# Design review: a nanobody against a RelE/ParE-family toxin

The target is a type II toxin-antitoxin system toxin of the RelE/ParE family, from Actinomycetes. The binder is a nanobody. The structures and the binding outcomes here are all computational predictions, not measurements.

Target sequence: MRYDTVFRPEARAEIRKLPRNVAVKVFRKLPELENDPWAFGTTALVGNPEVRRLRVLAYRVIYTVEQGRMIIWAVHVGHRSDVYD

Starting nanobody: QVQLQESGGGLVQAGGSLRLSCAASERLSGLQKMGWFRQGPGKEREFAAAIILIIGLTYYADSVKGRFTISRDNDKNTVYLQMNSLKPDDTAVYYCAANDGVNVALIRSPRTYHYWGQGTQVTVSS

Modelled complex:
Amino acid sequence: MRYDTVFRPEARAEIRKLPRNVAVKVFRKLPELENDPWAFGTTALVGNPEVRRLRVLAYRVIYTVEQGRMIIWAVHVGHRSDVYD
Amino acid sequence: QVQLQESGGGLVQAGGSLRLSCAASERLSGLQKMGWFRQGPGKEREFAAAIILIIGLTYYADSVKGRFTISRDNDKNTVYLQMNSLKPDDTAVYYCAANDGVNVALIRSPRTYHYWGQGTQVTVSS
């Protein structure tokens, strides 16, 4: 069974502000995730294992998986302080 | 529930143009993809065009590429299919379809569209 992708309103606004090449790359990754939301190159968020993360260039796509759907919550620039505060 | 209403079909001479419209009952920002499918006499329903609404990426069947253009107007909750250089083989019932999620790998597959209009007849005379 393939998963559909649904973008939350906030994520839609963020996608529209991305550089065009980044937005296109996000959508080019979707077929792989539509087949397997836990595919290679995705990770669980520390402290919230049900929340997943996909890296696209300098950006991170934050999503959850519910009832055969991927729900995209946010797309934003990754921080170098990811490893510490 | 999303309801879709097509308009703009009719009879046109070969080489002519038509613009189909599909009005959605919800704002287009709530839908993720919309497309046009068509069914000619004695044929199965086939993909014509689709658009991913967030970023405006478009997809076309090879048979219409260069002649048809899908576009959107979020203010009017409407998607358009501009059909130029029409041929008799373009004669079909044209269906608008939409979904509140997107499956990019299957963007051309009608089974991934859960909302459908009633269809509008396009007839191209030779």

Numbering runs sequentially along each chain as shown, so it will not match standard antibody schemes.

The site combines target helices, carrying Arg12, Ile15, Arg16, Arg20, Ala23, Val24, Phe27, Leu30, Pro31 and Glu34, with a strand and loop region around Arg2, Tyr3, Asp4, Thr5 and Phe7. It therefore offers a greasy surface centred on Phe27, several positive charges, and acids at Asp4 and Glu34.

In the starting design, binder CDR2 residues Ile52, Ile54 and Ile55 cover Phe27. Binder CDR3 runs from Thr5 to Glu34, with Val102 pairing backbone to backbone with Thr5 and Val104 resting on Leu30 and Pro31. Binder CDR1 contributes Gln32, against Val6 and Phe7. Each candidate below is compared with the working design at that point.

## 1. N103L

Binder Asn103 sits in CDR3, where its polar side chain lies against target Glu34. The edit swaps it for leucine, similar in size but greasy.

Let's talk about N103L: it is predicted to hurt binding to the target, and by a large margin. The starting nanobody remains the working design. The model no longer settles on a clear placement, so Leu103 has no contacts worth reading. A likely reason is that leucine cannot offer the polar interactions that suit a charged neighbour.

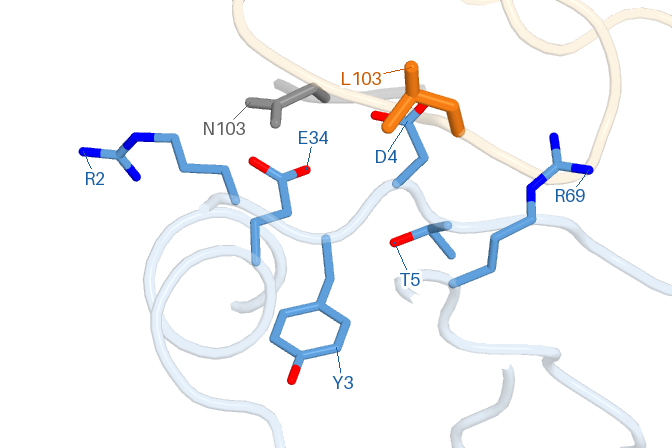
Close-up of N103L laid onto the earlier design's pose, with the old side chain in gray, the new one in orange and target residues Arg2, Tyr3, Asp4, Thr5, Glu34 and Arg69 in blue. These views use one predicted model apiece and draw its polar contacts as dashes; the text counts only contacts that most of the models share.

## 2. V104L

Next along CDR3, binder Val104 packs against target Leu30 and Pro31, while its backbone hydrogen-bonds to Glu34. Leucine keeps the greasy character and adds bulk.

What V104L produces, where the target is concerned, is weaker predicted binding, so the edit is dropped. Leu104 keeps the backbone bond and Pro31, but trades Leu30 for Phe27, and neighbouring Asn103 loses its contact with Glu34. The larger side chain probably fits this spot less well.

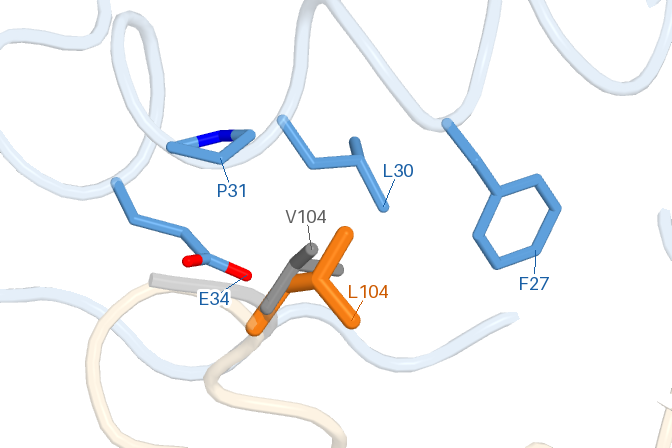
Close-up of V104L with target residues Phe27, Leu30, Pro31 and Glu34.

## 3. N99R

Binder Asn99, early in CDR3, makes only marginal contact with target Asp4. Arginine brings length and a positive charge towards that acid.

Think of N99R as a downgrade to predicted binding, and a large one. The working design stays unchanged. No dependable placement emerges for the candidate, so it is unclear whether Arg99 ever meets Asp4. Opposite charges alone would have suggested a gain; the contacts do not explain the loss.

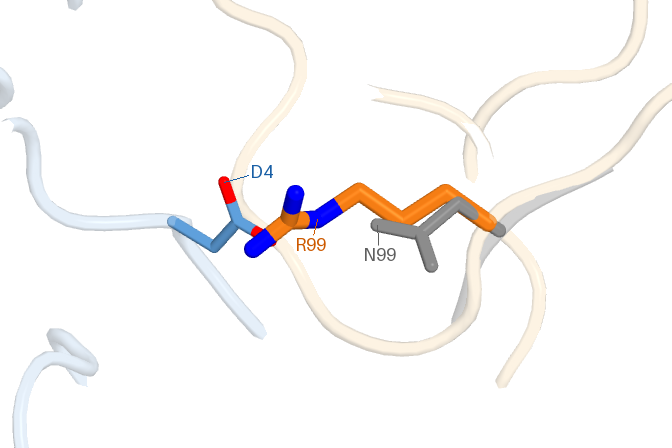
Close-up of N99R laid onto the earlier design's pose, with target residue Asp4.

## 4. Q32E/V102L

Two edits arrive together. Binder Gln32 in CDR1 packs on target Val6 and Phe7, and becomes a negatively charged glutamate. Binder Val102 in CDR3 pairs backbone to backbone with Thr5, and becomes the larger leucine.

Predicted affinity of the binder for the target following Q32E/V102L, with the starting design as reference, increases. Both edits are carried forward. Glu32 now forms a salt bridge with Arg12 and its side chain hydrogen-bonds to the backbone of Phe7. Leu102 keeps the backbone pairing and adds packing on Thr5 and Phe27. New charge pairing and greater greasy contact both plausibly help, but this candidate cannot divide the credit.

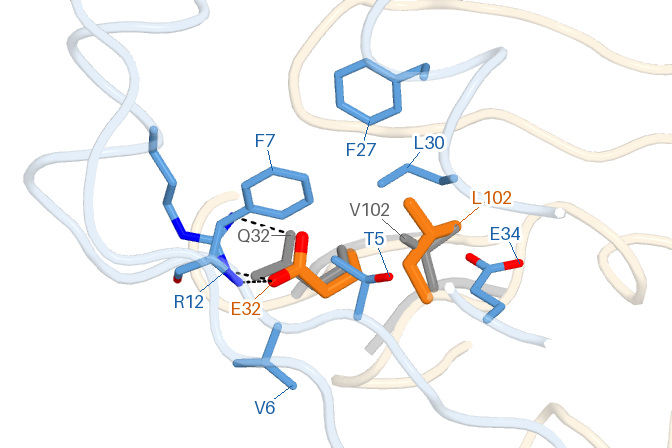
Close-up of V102L and Q32E with target residues Thr5, Val6, Phe7, Arg12, Phe27, Leu30 and Glu34.

## 5. I52V/L106M

Binder Ile52 in CDR2 packs on target Phe27, and valine trims it slightly. Binder Leu106, late in CDR3, packs on Arg2, and methionine replaces it with a more flexible chain.

The I52V/L106M candidate shows reduced predicted binding to the target, and neither edit is kept. Val52 still reaches Phe27, but Met106 has no lasting contact, while Leu102 picks up Phe7. The lost packing on Arg2 may contribute, though the two edits were not separated.

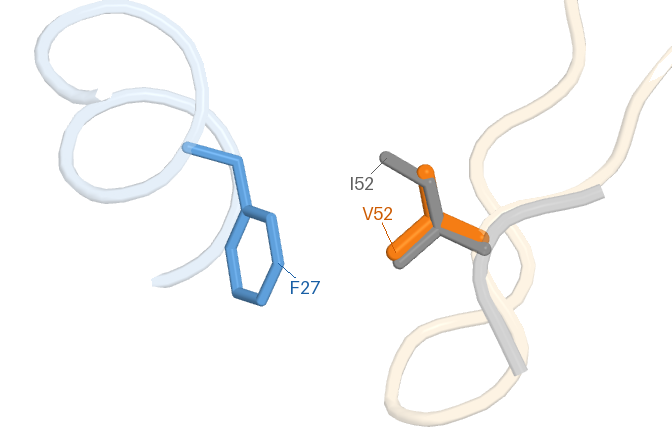
Close-up of I52V with target residue Phe27.

## 6. S29Y/G101Y

Binder Ser29 in CDR1 hydrogen-bonds to target Arg12 through its backbone. Binder Gly101 in CDR3 only skims Asp4, Thr5 and Val6. Both become tyrosine, which is large, aromatic and able to hydrogen-bond.

Introducing S29Y/G101Y into the binder leaves its predicted affinity for the target about the same, and the working design is retained. Tyr101 packs on and hydrogen-bonds to Arg69, but Tyr29 scarcely meets Arg12. Elsewhere, Glu32 loses its bond to the Phe7 backbone, Asp100 loses its salt bridge with Arg69, and Leu102 exchanges Thr5 for Phe7. Gains and losses may simply offset each other.

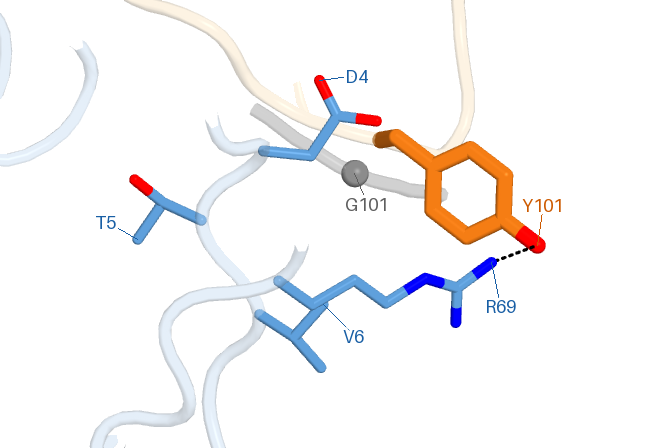
Close-up of G101Y with target residues Asp4, Thr5, Val6 and Arg69.

## 7. V104A

This edit returns to binder Val104, which lies on target Leu30 and Pro31 with a backbone bond to Glu34. Alanine removes most of the side chain.

Let's talk about V104A: it is predicted to hurt binding to the target, so valine stays. Ala104 keeps Pro31 and the backbone bond but no longer reaches Leu30. Binder Asn103 also loses Glu34 and the Tyr3 backbone, and Asp100 loses Arg69. Alanine probably leaves too little greasy surface here; leucine, the larger alternative, also gave up Leu30.

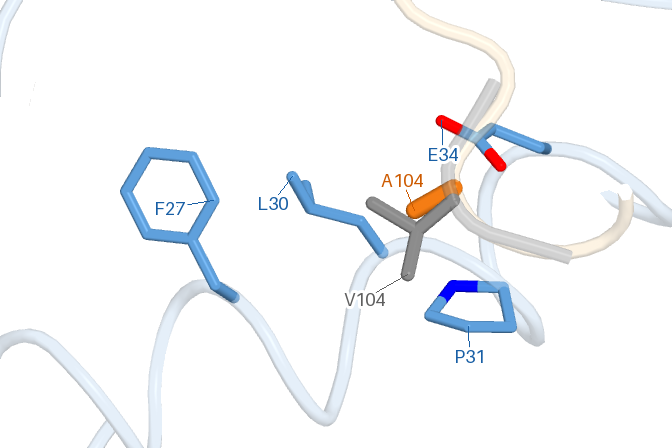
Close-up of V104A with target residues Phe27, Leu30, Pro31 and Glu34.

## 8. L102K

Binder Leu102 pairs with target Thr5 through the backbone and packs on Thr5 and Phe27. Lysine is comparably long but ends in a positive charge.

What L102K produces, where the target is concerned, is much weaker predicted binding. Leucine remains in the working design. The model finds no reliable placement for the candidate, leaving Lys102 without interpretable contacts. A charge is likely a poor replacement for a side chain that rests on Phe27.

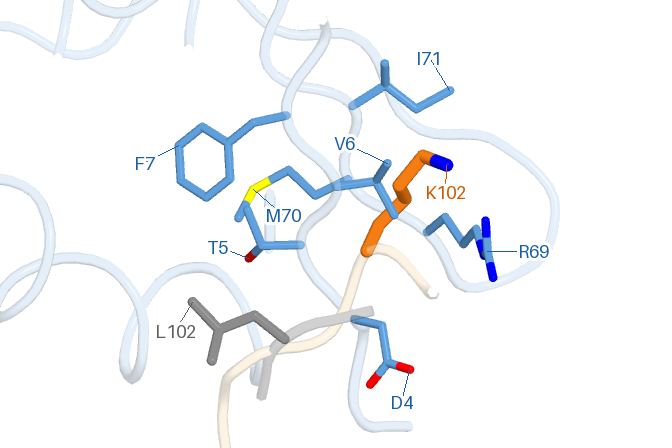
Close-up of L102K laid onto the earlier design's pose, with target residues Asp4, Thr5, Val6, Phe7, Arg69, Met70 and Ile71.

## 9. I55V

Binder Ile55 in CDR2 packs on target Phe27 and hydrogen-bonds to Arg20 through its backbone. Valine is one carbon smaller.

Think of I55V as a downgrade to predicted binding; it is not carried forward. Val55 keeps both contacts. Around it, Ile54 loses Phe7 and Asp100 loses Arg69, while Leu57 gains Phe27. The smaller side chain may fill the surface less completely, although its own listed contacts do not show a loss.

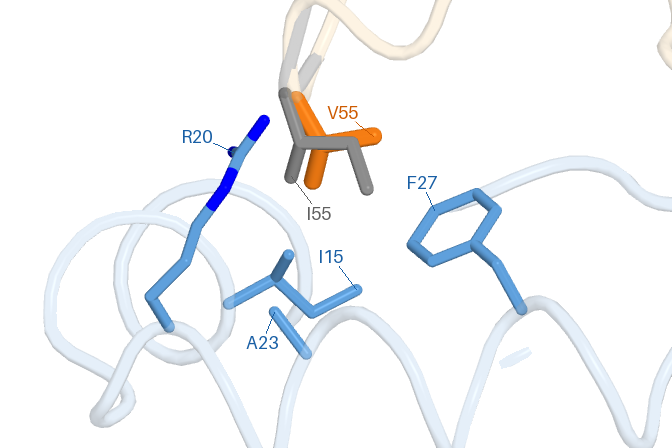
Close-up of I55V with target residues Ile15, Arg20, Ala23 and Phe27.

## 10. E32D/L57W

Binder Glu32 holds target Arg12 in a salt bridge, packs on Phe7 and bonds to its backbone. Aspartate keeps the charge on a shorter chain. Binder Leu57, at the CDR2 edge, lightly brushes Arg20 and Phe27, and becomes bulky, aromatic tryptophan.

Predicted affinity of the binder for the target following E32D/L57W, with the working design as reference, decreases sharply. Both edits are set aside. Neither new residue has a trustworthy position. Aspartate's shorter reach or tryptophan's bulk could be responsible, and the pair cannot tell us which.

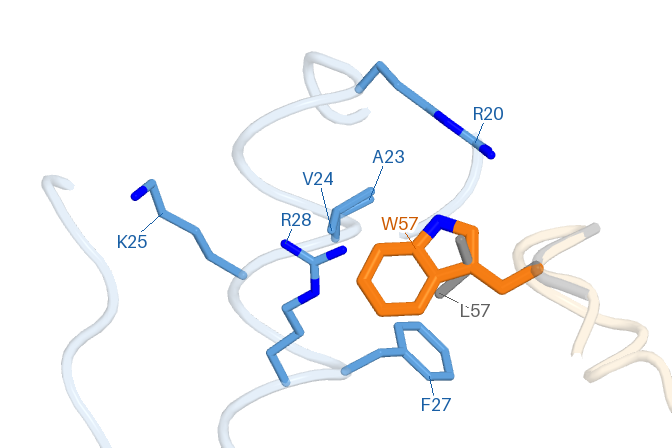
Close-up of L57W laid onto the earlier design's pose, with target residues Arg20, Ala23, Val24, Lys25, Phe27 and Arg28.

## 11. E32S

Here binder Glu32 is changed alone, with the same contacts to target Arg12 and Phe7 at stake. Serine is small, polar and uncharged.

The E32S candidate shows greatly reduced predicted binding to the target, and the working design keeps its glutamate. No settled interface is predicted, so Ser32 cannot be assigned contacts. Serine has no charge with which to answer Arg12, which is the likeliest reason for the loss.

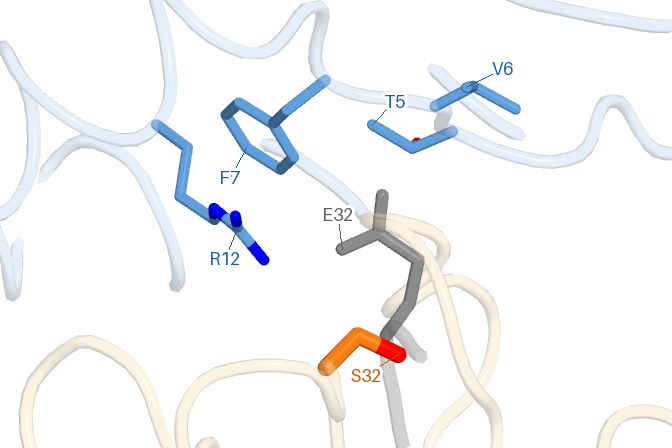
Close-up of E32S with target residues Thr5, Val6, Phe7 and Arg12.

## 12. L102G/L106A

Two CDR3 leucines are cut back. Binder Leu102 packs on target Thr5 and Phe27 besides its backbone pairing with Thr5; Leu106 packs on Arg2. Glycine removes the first side chain, and alanine shortens the second.

Introducing L102G/L106A into the binder strongly decreases its predicted affinity for the target. Both leucines are retained. The candidate has no well-defined placement. Losing greasy surface is the probable cause, with the shares of the two positions unresolved.

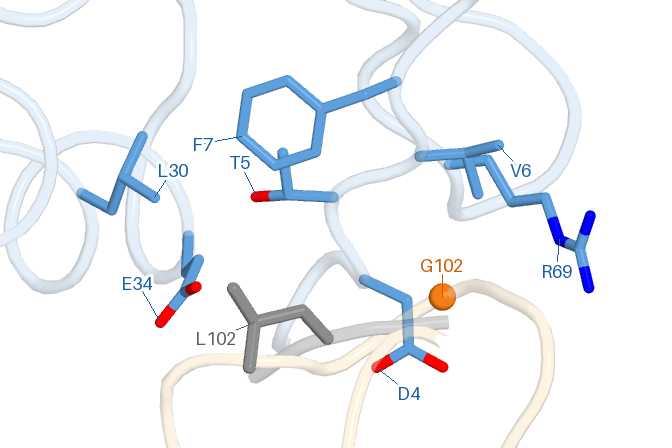
Close-up of L102G laid onto the earlier design's pose, with target residues Asp4, Thr5, Phe7, Val6, Leu30, Glu34 and Arg69.

## 13. T112S

Binder Thr112 lies late in CDR3 and has no steady contact with the target. Serine keeps the hydroxyl and loses a methyl group.

Let's talk about T112S: it is predicted to help binding to the target, and it joins the working design. Ser112 still touches nothing on the target, but binder Asn103 now packs on Met1 and hydrogen-bonds to Asp4. An indirect effect through the loop is possible; the contacts do not establish one.

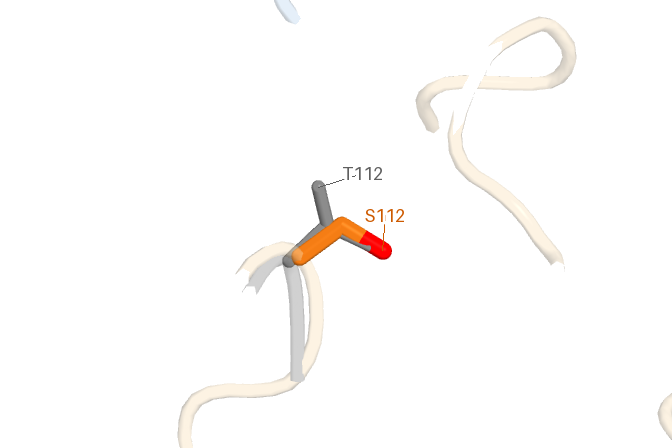
Close-up of T112S, with no target residue close enough to be drawn.

## 14. P110E

Binder Pro110 is another CDR3 residue without steady target contact. Glutamate replaces a rigid, uncharged residue with a flexible, negatively charged one.

What P110E produces, where the target is concerned, is much weaker predicted binding, so proline stays. Glu110 makes no steady contact either, and the only listed change is that Asn103 leaves Met1. That seems too little to explain so large a drop. Losing proline's rigidity may disturb the loop, but this is conjecture.

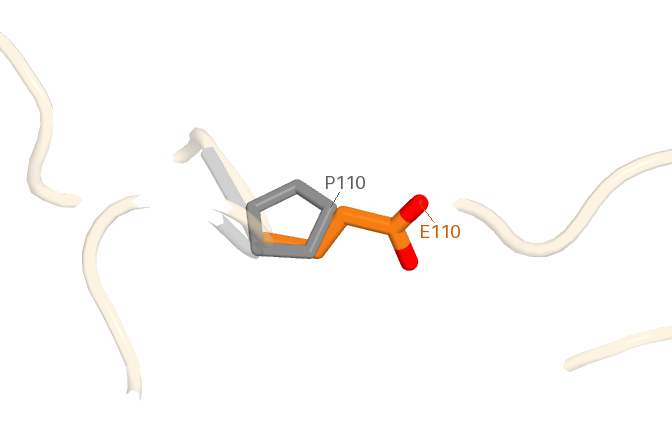
Close-up of P110E, with no target residue close enough to be drawn.

## 15. G101V

Binder Gly101 only grazes target Asp4, Thr5, Val6 and Arg69. Valine gives it a compact, greasy side chain.

Think of G101V as an upgrade to predicted binding; it is carried forward. Val101 packs on Asp4, and Leu57 gains Val24. In exchange, Asn103, Ala105 and Leu106 all leave Met1. The added side chain probably helps by covering surface that glycine left open.

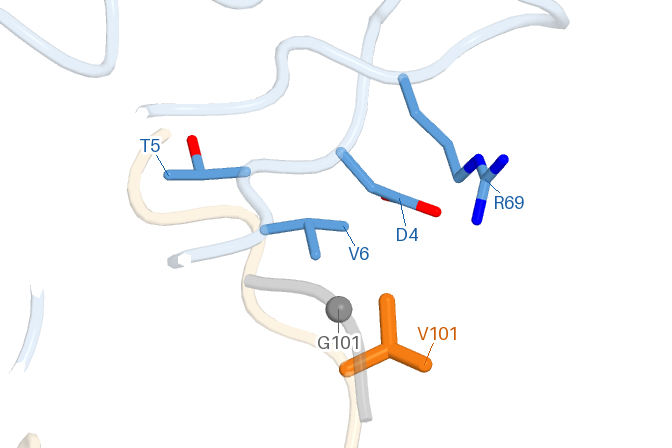
Close-up of G101V with target residues Asp4, Thr5, Val6 and Arg69.

## 16. V101F/V104I

Binder Val101 packs on target Asp4, and becomes larger, aromatic phenylalanine. Binder Val104 packs on Leu30 and Pro31 with its backbone bonded to Glu34, and becomes isoleucine, one carbon longer.

Predicted affinity of the binder for the target following V101F/V104I, with the working design as reference, decreases by a wide margin. Both valines stay. Phe101 adds Val6 and Ile104 adds Phe27, yet Leu57 loses Val24 and Asn103 loses its bond to Asp4. Extra bulk may disturb the surrounding fit, but which edit matters more is unknown.

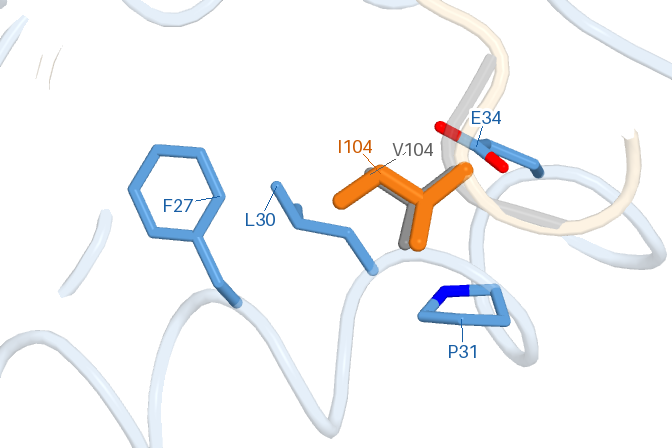
Close-up of V104I with target residues Phe27, Leu30, Pro31 and Glu34.

## The final design

The working design after G101V is the best overall, with predicted binding far better than the start. It carries Q32E, G101V, V102L and T112S.

Final nanobody: QVQLQESGGGLVQAGGSLRLSCAASERLSGLEKMGWFRQGPGKEREFAAAIILIIGLTYYADSVKGRFTISRDNDKNTVYLQMNSLKPDDTAVYYCAANDVLNVALIRSPRSYHYWGQGTQVTVSS

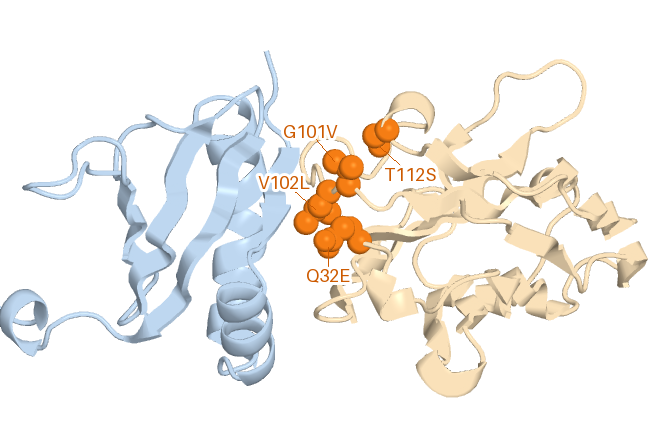
The whole final complex, with the target in pale blue, the binder in pale orange and the side chains that differ from the start as orange spheres.

## What this target wants from a binder

The predictions favor a greasy CDR2 over target Phe27. Isoleucine is the safest choice at binder position 55, where valine alone weakens predicted binding; position 52 is less certain, because its valine came with another edit. Tryptophan at 57 is also unproven, having been tried only alongside E32D.

At position 32, keep glutamate opposite target Arg12. Serine is strongly disfavored; aspartate fails only in company.

In CDR3, favor leucine at 102 and avoid lysine. Valine suits 104 better than leucine or alanine, so size matters there in both directions. Keep asparagine at 103, near Asp4 and Glu34, rather than leucine. Valine is favored at 101; tyrosine and phenylalanine were tested only in pairs, without a gain. Leucine at 106 is a sensible default, though never isolated.

Finally, do not treat residues without target contact as free to change: serine at 112 is favored, glutamate at 110 is strongly disfavored, and neither result is explained by direct contacts. Nor should charge matching be trusted alone, since arginine at 99 fares badly despite nearby Asp4.